The surface this binder covers on phosphopantetheine adenylyltransferase is the exposed edge of a β-sheet, together with the helices and loops that flank it. It offers backbone groups for strand pairing and a mix of hydrophobic and charged side chains.

The target sequence: MSKIAIFPGSFDPFTKGHEDIVRRSLPLFDKVIIAIGNNAQKNRYFEIDYIIPKIESCFEKTDNVEVKVFKGLTAEFAKESGAQFLIRGLRNTTDFEYENSISQANKYLWKDLETVFMITSPHLAYISSSLIRDIHKYDGDVSGFLPYKI

Our starting minibinder, 63 residues long: MEEFEDFEEEEEITGEYTPEKGRELLELLKELNKNPEKTQASLIINFATGRWRLIIRRRRRRR

Computed backbone of the complex, before any changes:
Amino acid sequence: MSKIAIFPGSFDPFTKGHEDIVRRSLPLFDKVIIAIGNNAQKNRYFEIDYIIPKIESCFEKTDNVEVKVFKGLTAEFAKESGAQFLIRGLRNTTDFEYENSISQANKYLWKDLETVFMITSPHLAYISSSLIRDIHKYDGDVSGFLPYKI
Amino acid sequence: MEEFEDFEEEEEITGEYTPEKGRELLELLKELNKNPEKTQASLIINFATGRWRLIIRRRRRRR
Repeated sequence: MSKIAIFPGSFDPFTKGHEDIVRRSLPLFDKVIIAIGNNAQKNRYFEIDYIIPKIESCFEKTDNVEVKVFKGLTAEFAKESGAQFLIRGLRNTTDFEYENSISQANKYLWKDLETVFMITSPHLAYISSSLIRDIHKYDGDVSGFLPYKI
Repeated sequence: MEEFEDFEEEEEITGEYTPEKGRELLELLKELNKNPEKTQASLIINFATGRWRLIIRRRRRRR
């Protein structure tokens, strides 16, 4: 049985913190799917079509990472993808309590999924997509937070 | 110049999940990941069964 994990998020943008989580998860799984949630009611700062090739460029030397876009429930996308694992990156204790609460509330929807919690490497823990968007909006240099050029 | 890719060792620890145990496991997870070039750990929780697994991967320095 292939071990397939999904790593869902908005990735607006995909950061060095996200890359760290993906790379550290690779030894645990046969395939990791970076799953970009396409919520039609939420405006993106970076368009999905722009971000996909940037993410893909990070993993050109890796044969078991895919990038996909999905709509609707993460649990349904996981089922469609044949995934048994949901990856969640944690930067702090507050993230964990939030994720734990959400997972408990949805455990029957997620009965066929196991949740994989991974701590962001300490030197990357300060990086967030919202921080990057704020800096970029005012023409600040964000190159140090990203695993690719924009 | 040191590399940490000579050998990987994997350890798995399991138990029953409770919210109180979750906080304990998070602190352990943070400690184990202080130096991710040497030790990396992941916490896997099955919320439907109430079981957890902690997978610890260690790398050795080259001699």

The binder's second strand pairs with target T115 and F117, its first helix lies against target T93, F96 and I119, and its third strand reaches target P27, L28 and E114. Every structure and outcome here is computed, and none has been confirmed by experiment. We compare each design with the current lead, the best so far, beginning with the starting sequence.

## Design 1: N46L

Binder N46, in the second strand, rests against target E114. What does N46L do to the predicted strength of the complex?

It weakens it greatly, leaving no reliable binding pose. Leucine may be a poor neighbor for a carboxylate, to which asparagine can offer a polar amide.

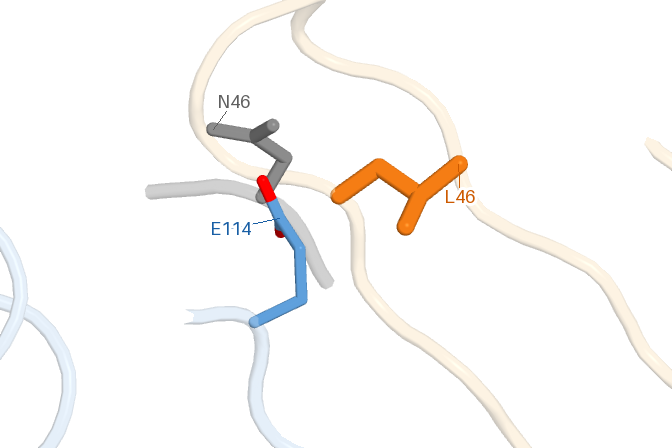
N46L beside target E114, with the old side chain gray, the new one orange and the target blue. Throughout, dashed lines are the polar contacts of just the one model drawn; some don't hold up in repeat predictions, and the text doesn't count them.

## Design 2: Y17A+L43F

Binder Y17, in a loop, touches and hydrogen-bonds to target N100, while binder L43, in the second strand, pairs backbone to backbone with target F117. Does Y17A+L43F leave binding unchanged?

No, predicted binding falls sharply, and the binder cannot be placed with confidence. The lost hydrogen bond, the bulkier strand residue or both could be responsible.

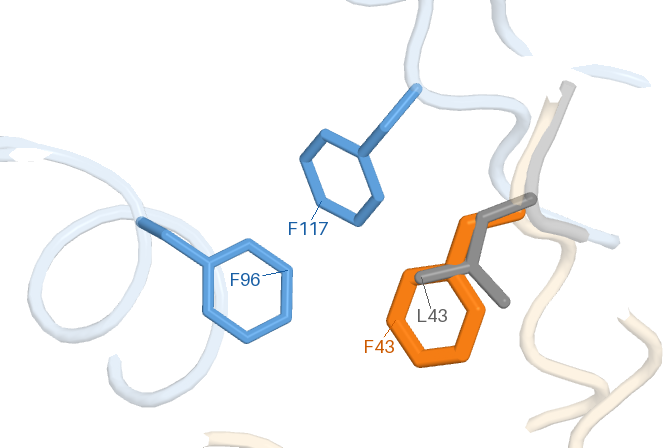
L43F with target F96 and F117.

## Design 3: L29I+F47S

In the binder's first helix, L29 contacts target I119. Its loop residue F47 sits among target S103, Q104, T115 and F117. Is binding up, down or flat after L29I+F47S?

Far down, in the prediction, with no dependable pose. Replacing a well-surrounded ring with a small polar group is the natural suspect, though we cannot separate it from L29I.

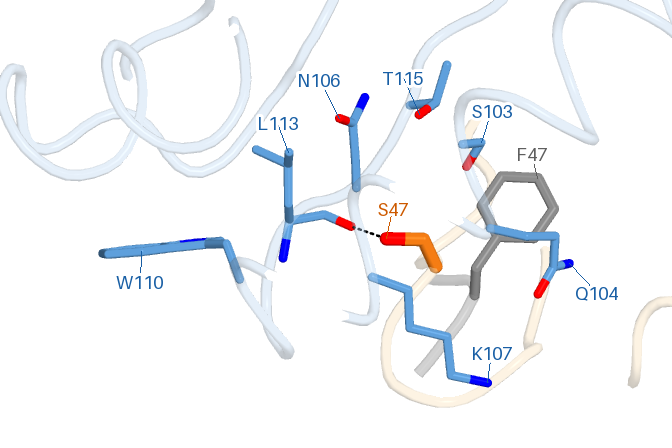
F47S amid target S103, Q104, K107 and T115.

## Design 4: L43Y

Return to binder L43, the backbone partner of target F117. Were the binder to carry L43Y alone, how would it fare against the current lead?

Much worse, by prediction, and no convincing complex emerges. Tyrosine can make the same backbone bond, so the trouble probably lies in fitting a large ring beside the paired strands.

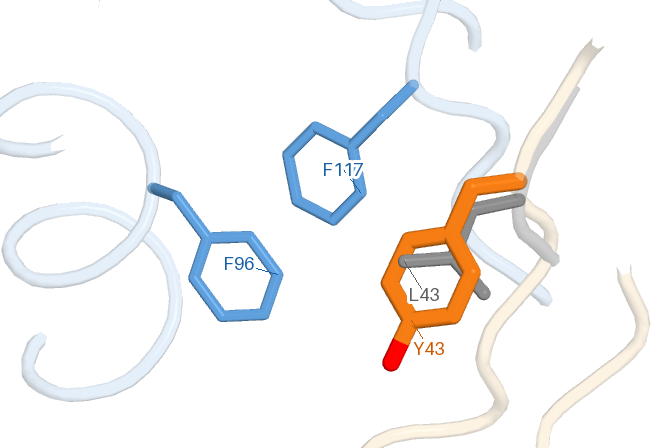
L43Y next to target F96 and F117.

## Design 5: L43F+R53M

Binder L43 pairs with target F117, and binder R53, in the third strand, forms a salt bridge with target E114. What does L43F+R53M do to the complex?

It severely weakens predicted binding and leaves the pose uncertain. Methionine cannot keep the salt bridge, and a ring at 43 again accompanies a large loss, but the share of each is unknown.

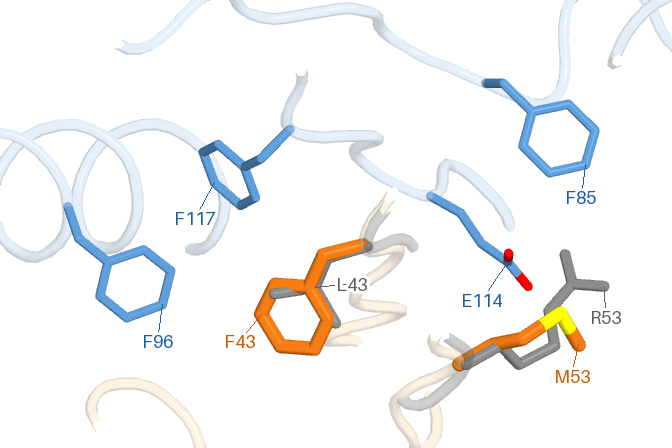
L43F+R53M with target F85, F96, E114 and F117.

## Design 6: Q40I+F47L

Binder Q40, in the second strand, lies against target R24, while binder F47 spans target S103, Q104, T115 and F117. Does binding stay the same with Q40I+F47L?

No, it is predicted to drop steeply, without a trustworthy pose. Perhaps leucine cannot stand in for the flat ring, or perhaps the target's arginine prefers a polar neighbor.

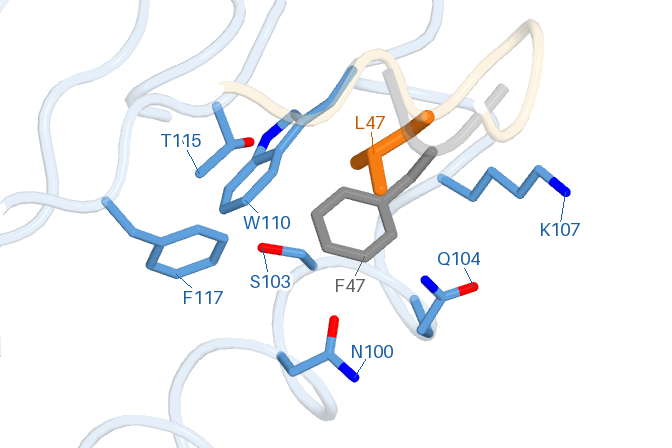
F47L among target S103, Q104, T115 and F117.

## Design 7: L26Q

Binder L26, in the first helix, touches target T93 and F96. Up, down or flat: where does L26Q take binding?

Down, as computed. Q26 keeps target F96 but loses T93. Elsewhere, binder N46 gains a hydrogen bond to target E114 and binder F47 meets target N100, without making up the loss. This patch seems to prefer a hydrophobic side chain to an amide.

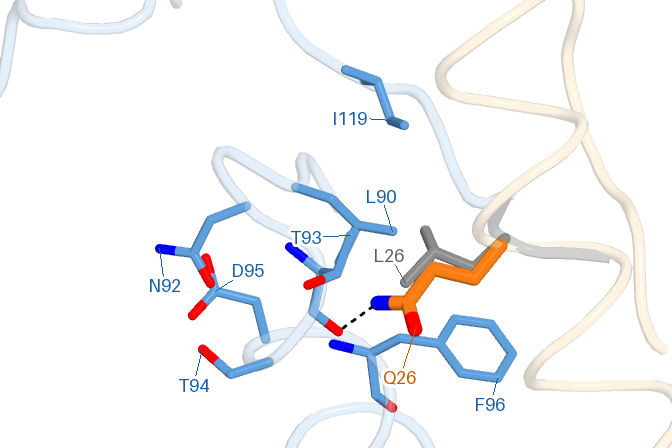
L26Q facing target L90, T93, F96 and I119.

## Design 8: F47V

Binder F47 touches both a target helix, at S103 and Q104, and the target strand, at T115 and F117. How would a binder with only F47V compare with the current lead?

It is expected to bind far worse, and its placement is unresolved. This time the loss belongs to position 47 alone. Valine is hydrophobic, but probably too short to span that gap.

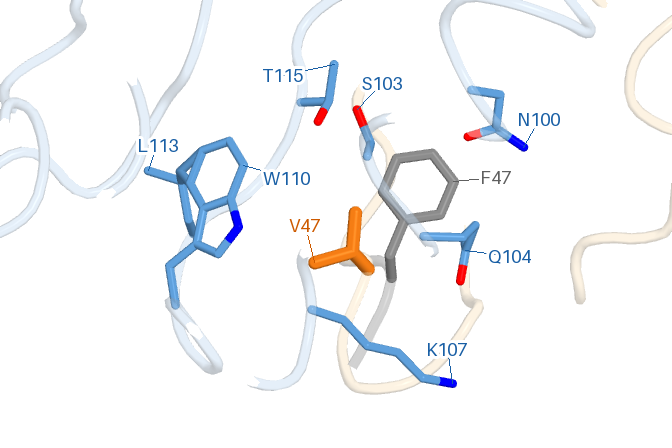
F47V near target S103, Q104, K107 and T115.

## Design 9: F47E

Consider the same binder ring, lodged between the target's helix and strand. What does F47E do to the modelled strength of the complex?

It cuts it drastically, again with no credible pose. Glutamate reaches farther than valine, but it lacks the aromatic face and would presumably bring a charge into a partly buried space.

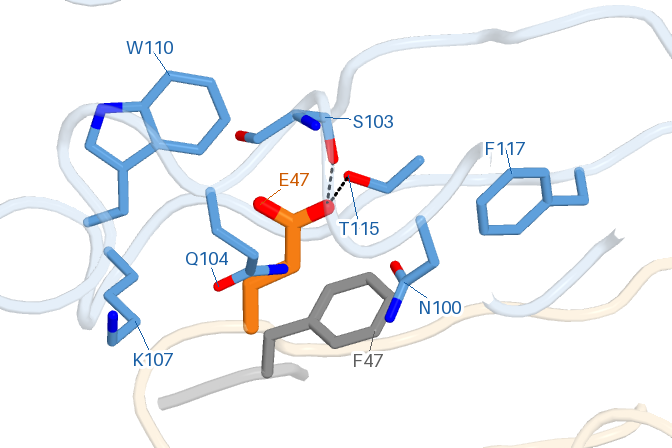
F47E with target Q104, K107, T115 and F117.

## Design 10: R57N

Binder R57, in the third strand, leans on target P27. Does R57N leave binding where it is?

No, predicted binding goes down. N57 makes no lasting contact with the target, although binder Y17 picks up target F96. Arginine's length probably supplies a reach that asparagine lacks. The starting design remains the current lead.

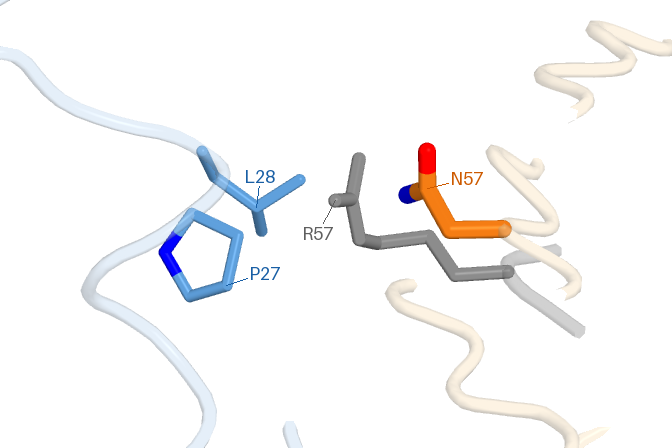
R57N beside target P27 and L28.

## Design 11: G22A+L26F

In the binder's first helix, G22 only grazes target F96, and L26 contacts target T93 and F96. Does binding rise, fall or hold after G22A+L26F?

It rises in the prediction, and both changes pass into the current lead. A22 now rests on target F96, while F26 covers target L90, N92, T93, F96 and I119. Binder L29 also gains target F117, and binder P36 gains target S121. Fuller hydrophobic packing is the likely reason, and alanine may steady the helix, but neither change can take the credit alone.

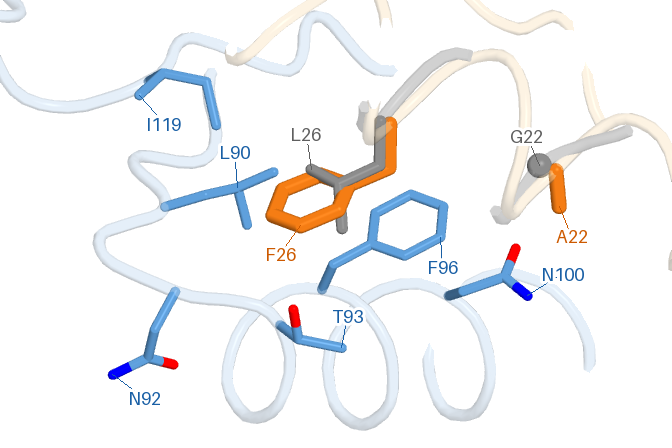
G22A+L26F with target L90, N92, T93, F96 and I119.

## Design 12: I45F

Binder I45, in the second strand, makes a backbone hydrogen bond with target T115 and touches target F117. Were the binder to carry I45F, how would it fare?

Far worse than the current lead, by prediction. F45 keeps both interactions, binder Y17 gains target Q104, and binder N46 hydrogen-bonds to target E114. Yet binder F47 loses target F117, which suggests that the added bulk disturbs the neighboring ring.

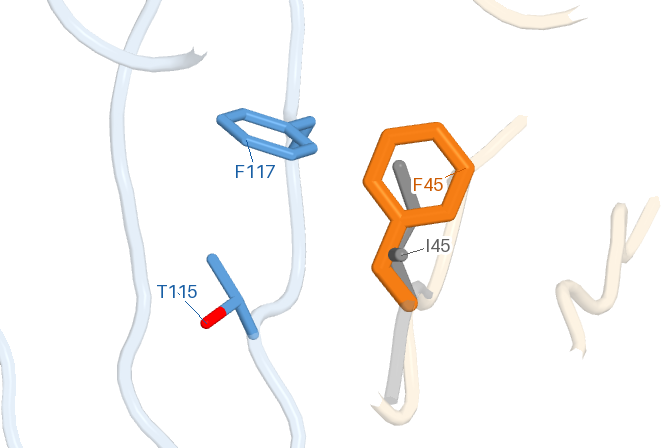
I45F against target T115 and F117.

## Design 13: S42A

Binder S42, also in the second strand, merely brushes target L28, V116, F117 and M118. What does S42A do to the strength of the complex?

It is predicted to strengthen it, so S42A joins the current lead. A42 settles against target M118. Removing a hydroxyl from these nonpolar surroundings plausibly lowers the cost of burying the residue.

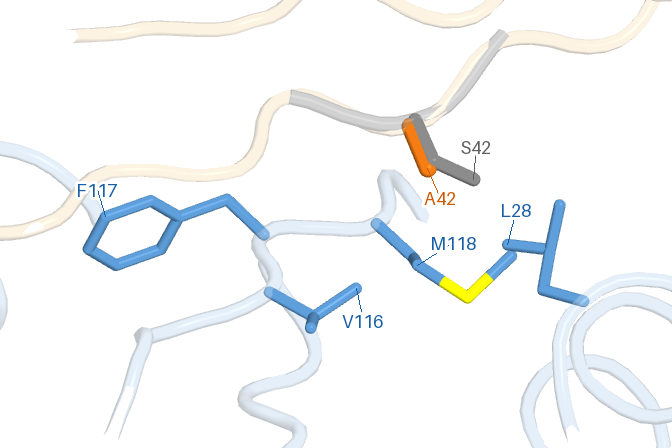
S42A among target L28, V116, F117 and M118.

## Design 14: I45V

Binder I45 still pairs with target T115 and contacts target F117. Is binding unchanged by I45V?

No, computed binding goes up, and we carry I45V forward. V45 keeps the same partners, while a salt bridge between binder R23 and target E97 disappears, so the contacts do not explain the gain. A tight space would fit the order we see: valine ahead of isoleucine, and phenylalanine far behind.

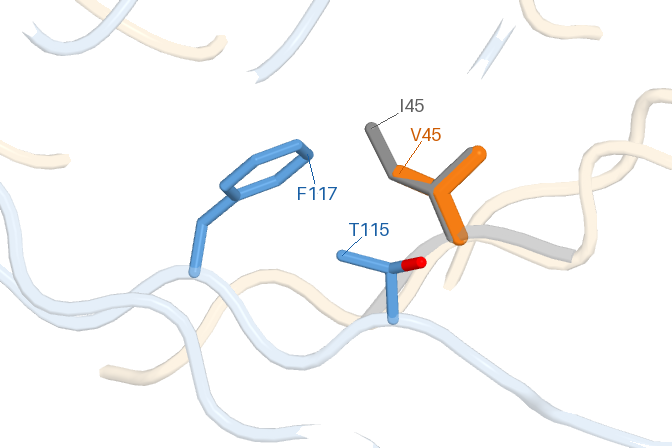
I45V against target T115 and F117.

## Design 15: E27V+I44W

Binder E27, in the first helix, hardly reaches target T93, and binder I44, in the second strand, lies on target E114 and V116. Is binding up, down or flat with E27V+I44W?

About flat, as predicted, so the current lead stays. V27 has no consistent target contact. W44 keeps target V116 and trades E114 for target L28, F29 and F85, while binder A42 loses target M118. Gains and losses may cancel, or one change may mask the other.

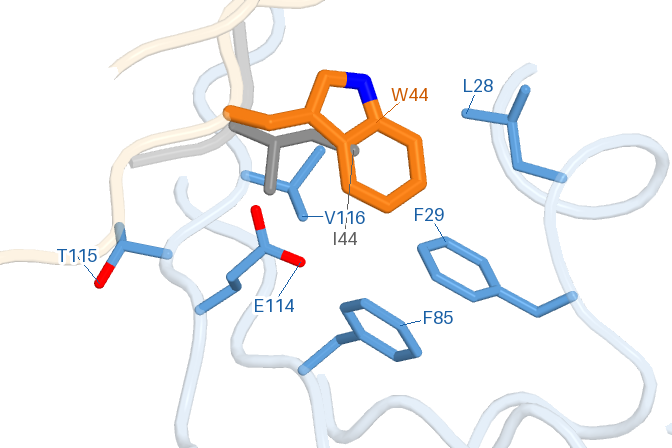
I44W with target L28, F29, F85, E114 and V116.

## Design 16: P36L

Binder P36, in a loop, touches target P122. How would a binder carrying P36L fare against the current lead?

Roughly on par in predicted binding, and the change is not kept. L36 contacts target R24 and S121 instead, and binder F47 gains target N100. However, binder N33 loses its hydrogen bond to target R24, and binder A42 loses target M118. It looks like an even exchange.

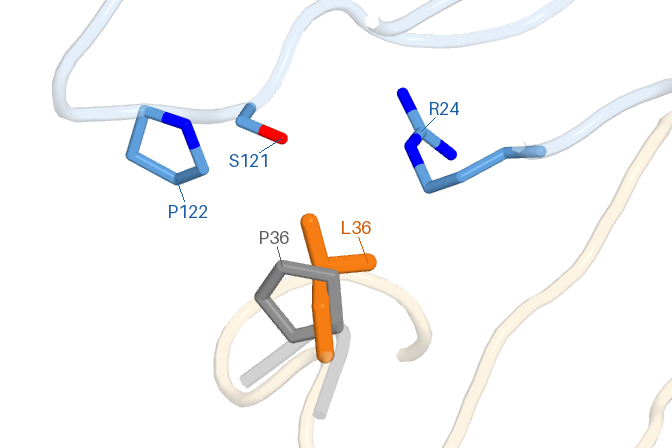
P36L near target R24, S121 and P122.

## What this surface favors

The best overall is design 14, which carries G22A+L26F+S42A+I45V. Its interface is modelled with confidence, and it is predicted to bind far better than the start.

Its sequence: MEEFEDFEEEEEITGEYTPEKARELFELLKELNKNPEKTQAALIVNFATGRWRLIIRRRRRRR

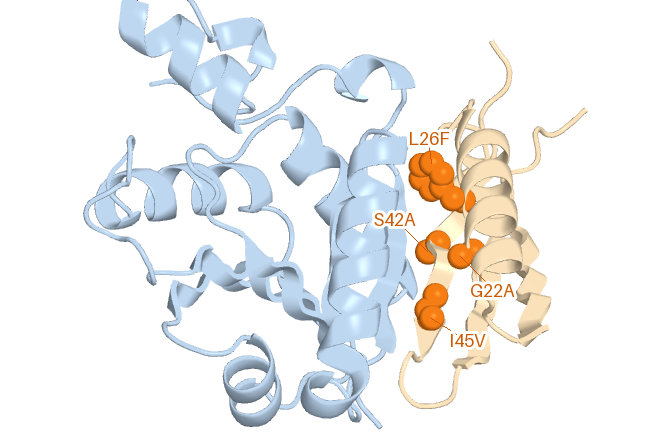
The final complex, with the target pale blue, the binder pale orange and the side chains that differ from the start as orange spheres.

The predictions favor a binder strand that pairs with target F117 and T115 through positions 43 and 45 and keeps its side chains there modest: leucine at 43 and valine at 45, with alanine at 42 against target M118. They favor aromatic rings to either side. Binder F47 belongs between the target's helix and strand, and binder F26, tested together with A22, covers the patch around target F96 and I119.

Around that core, the predictions support keeping polar N46 beside target E114 and long R57 against target P27. Binder Y17, L29, Q40 and R53 are reasonable to retain, though none is changed alone. They argue against rings at 43 or 45, small or charged residues at 47, and glutamine at 26. Extra bulk at 36, or at 44 alongside E27V, brings new contacts without a predicted gain.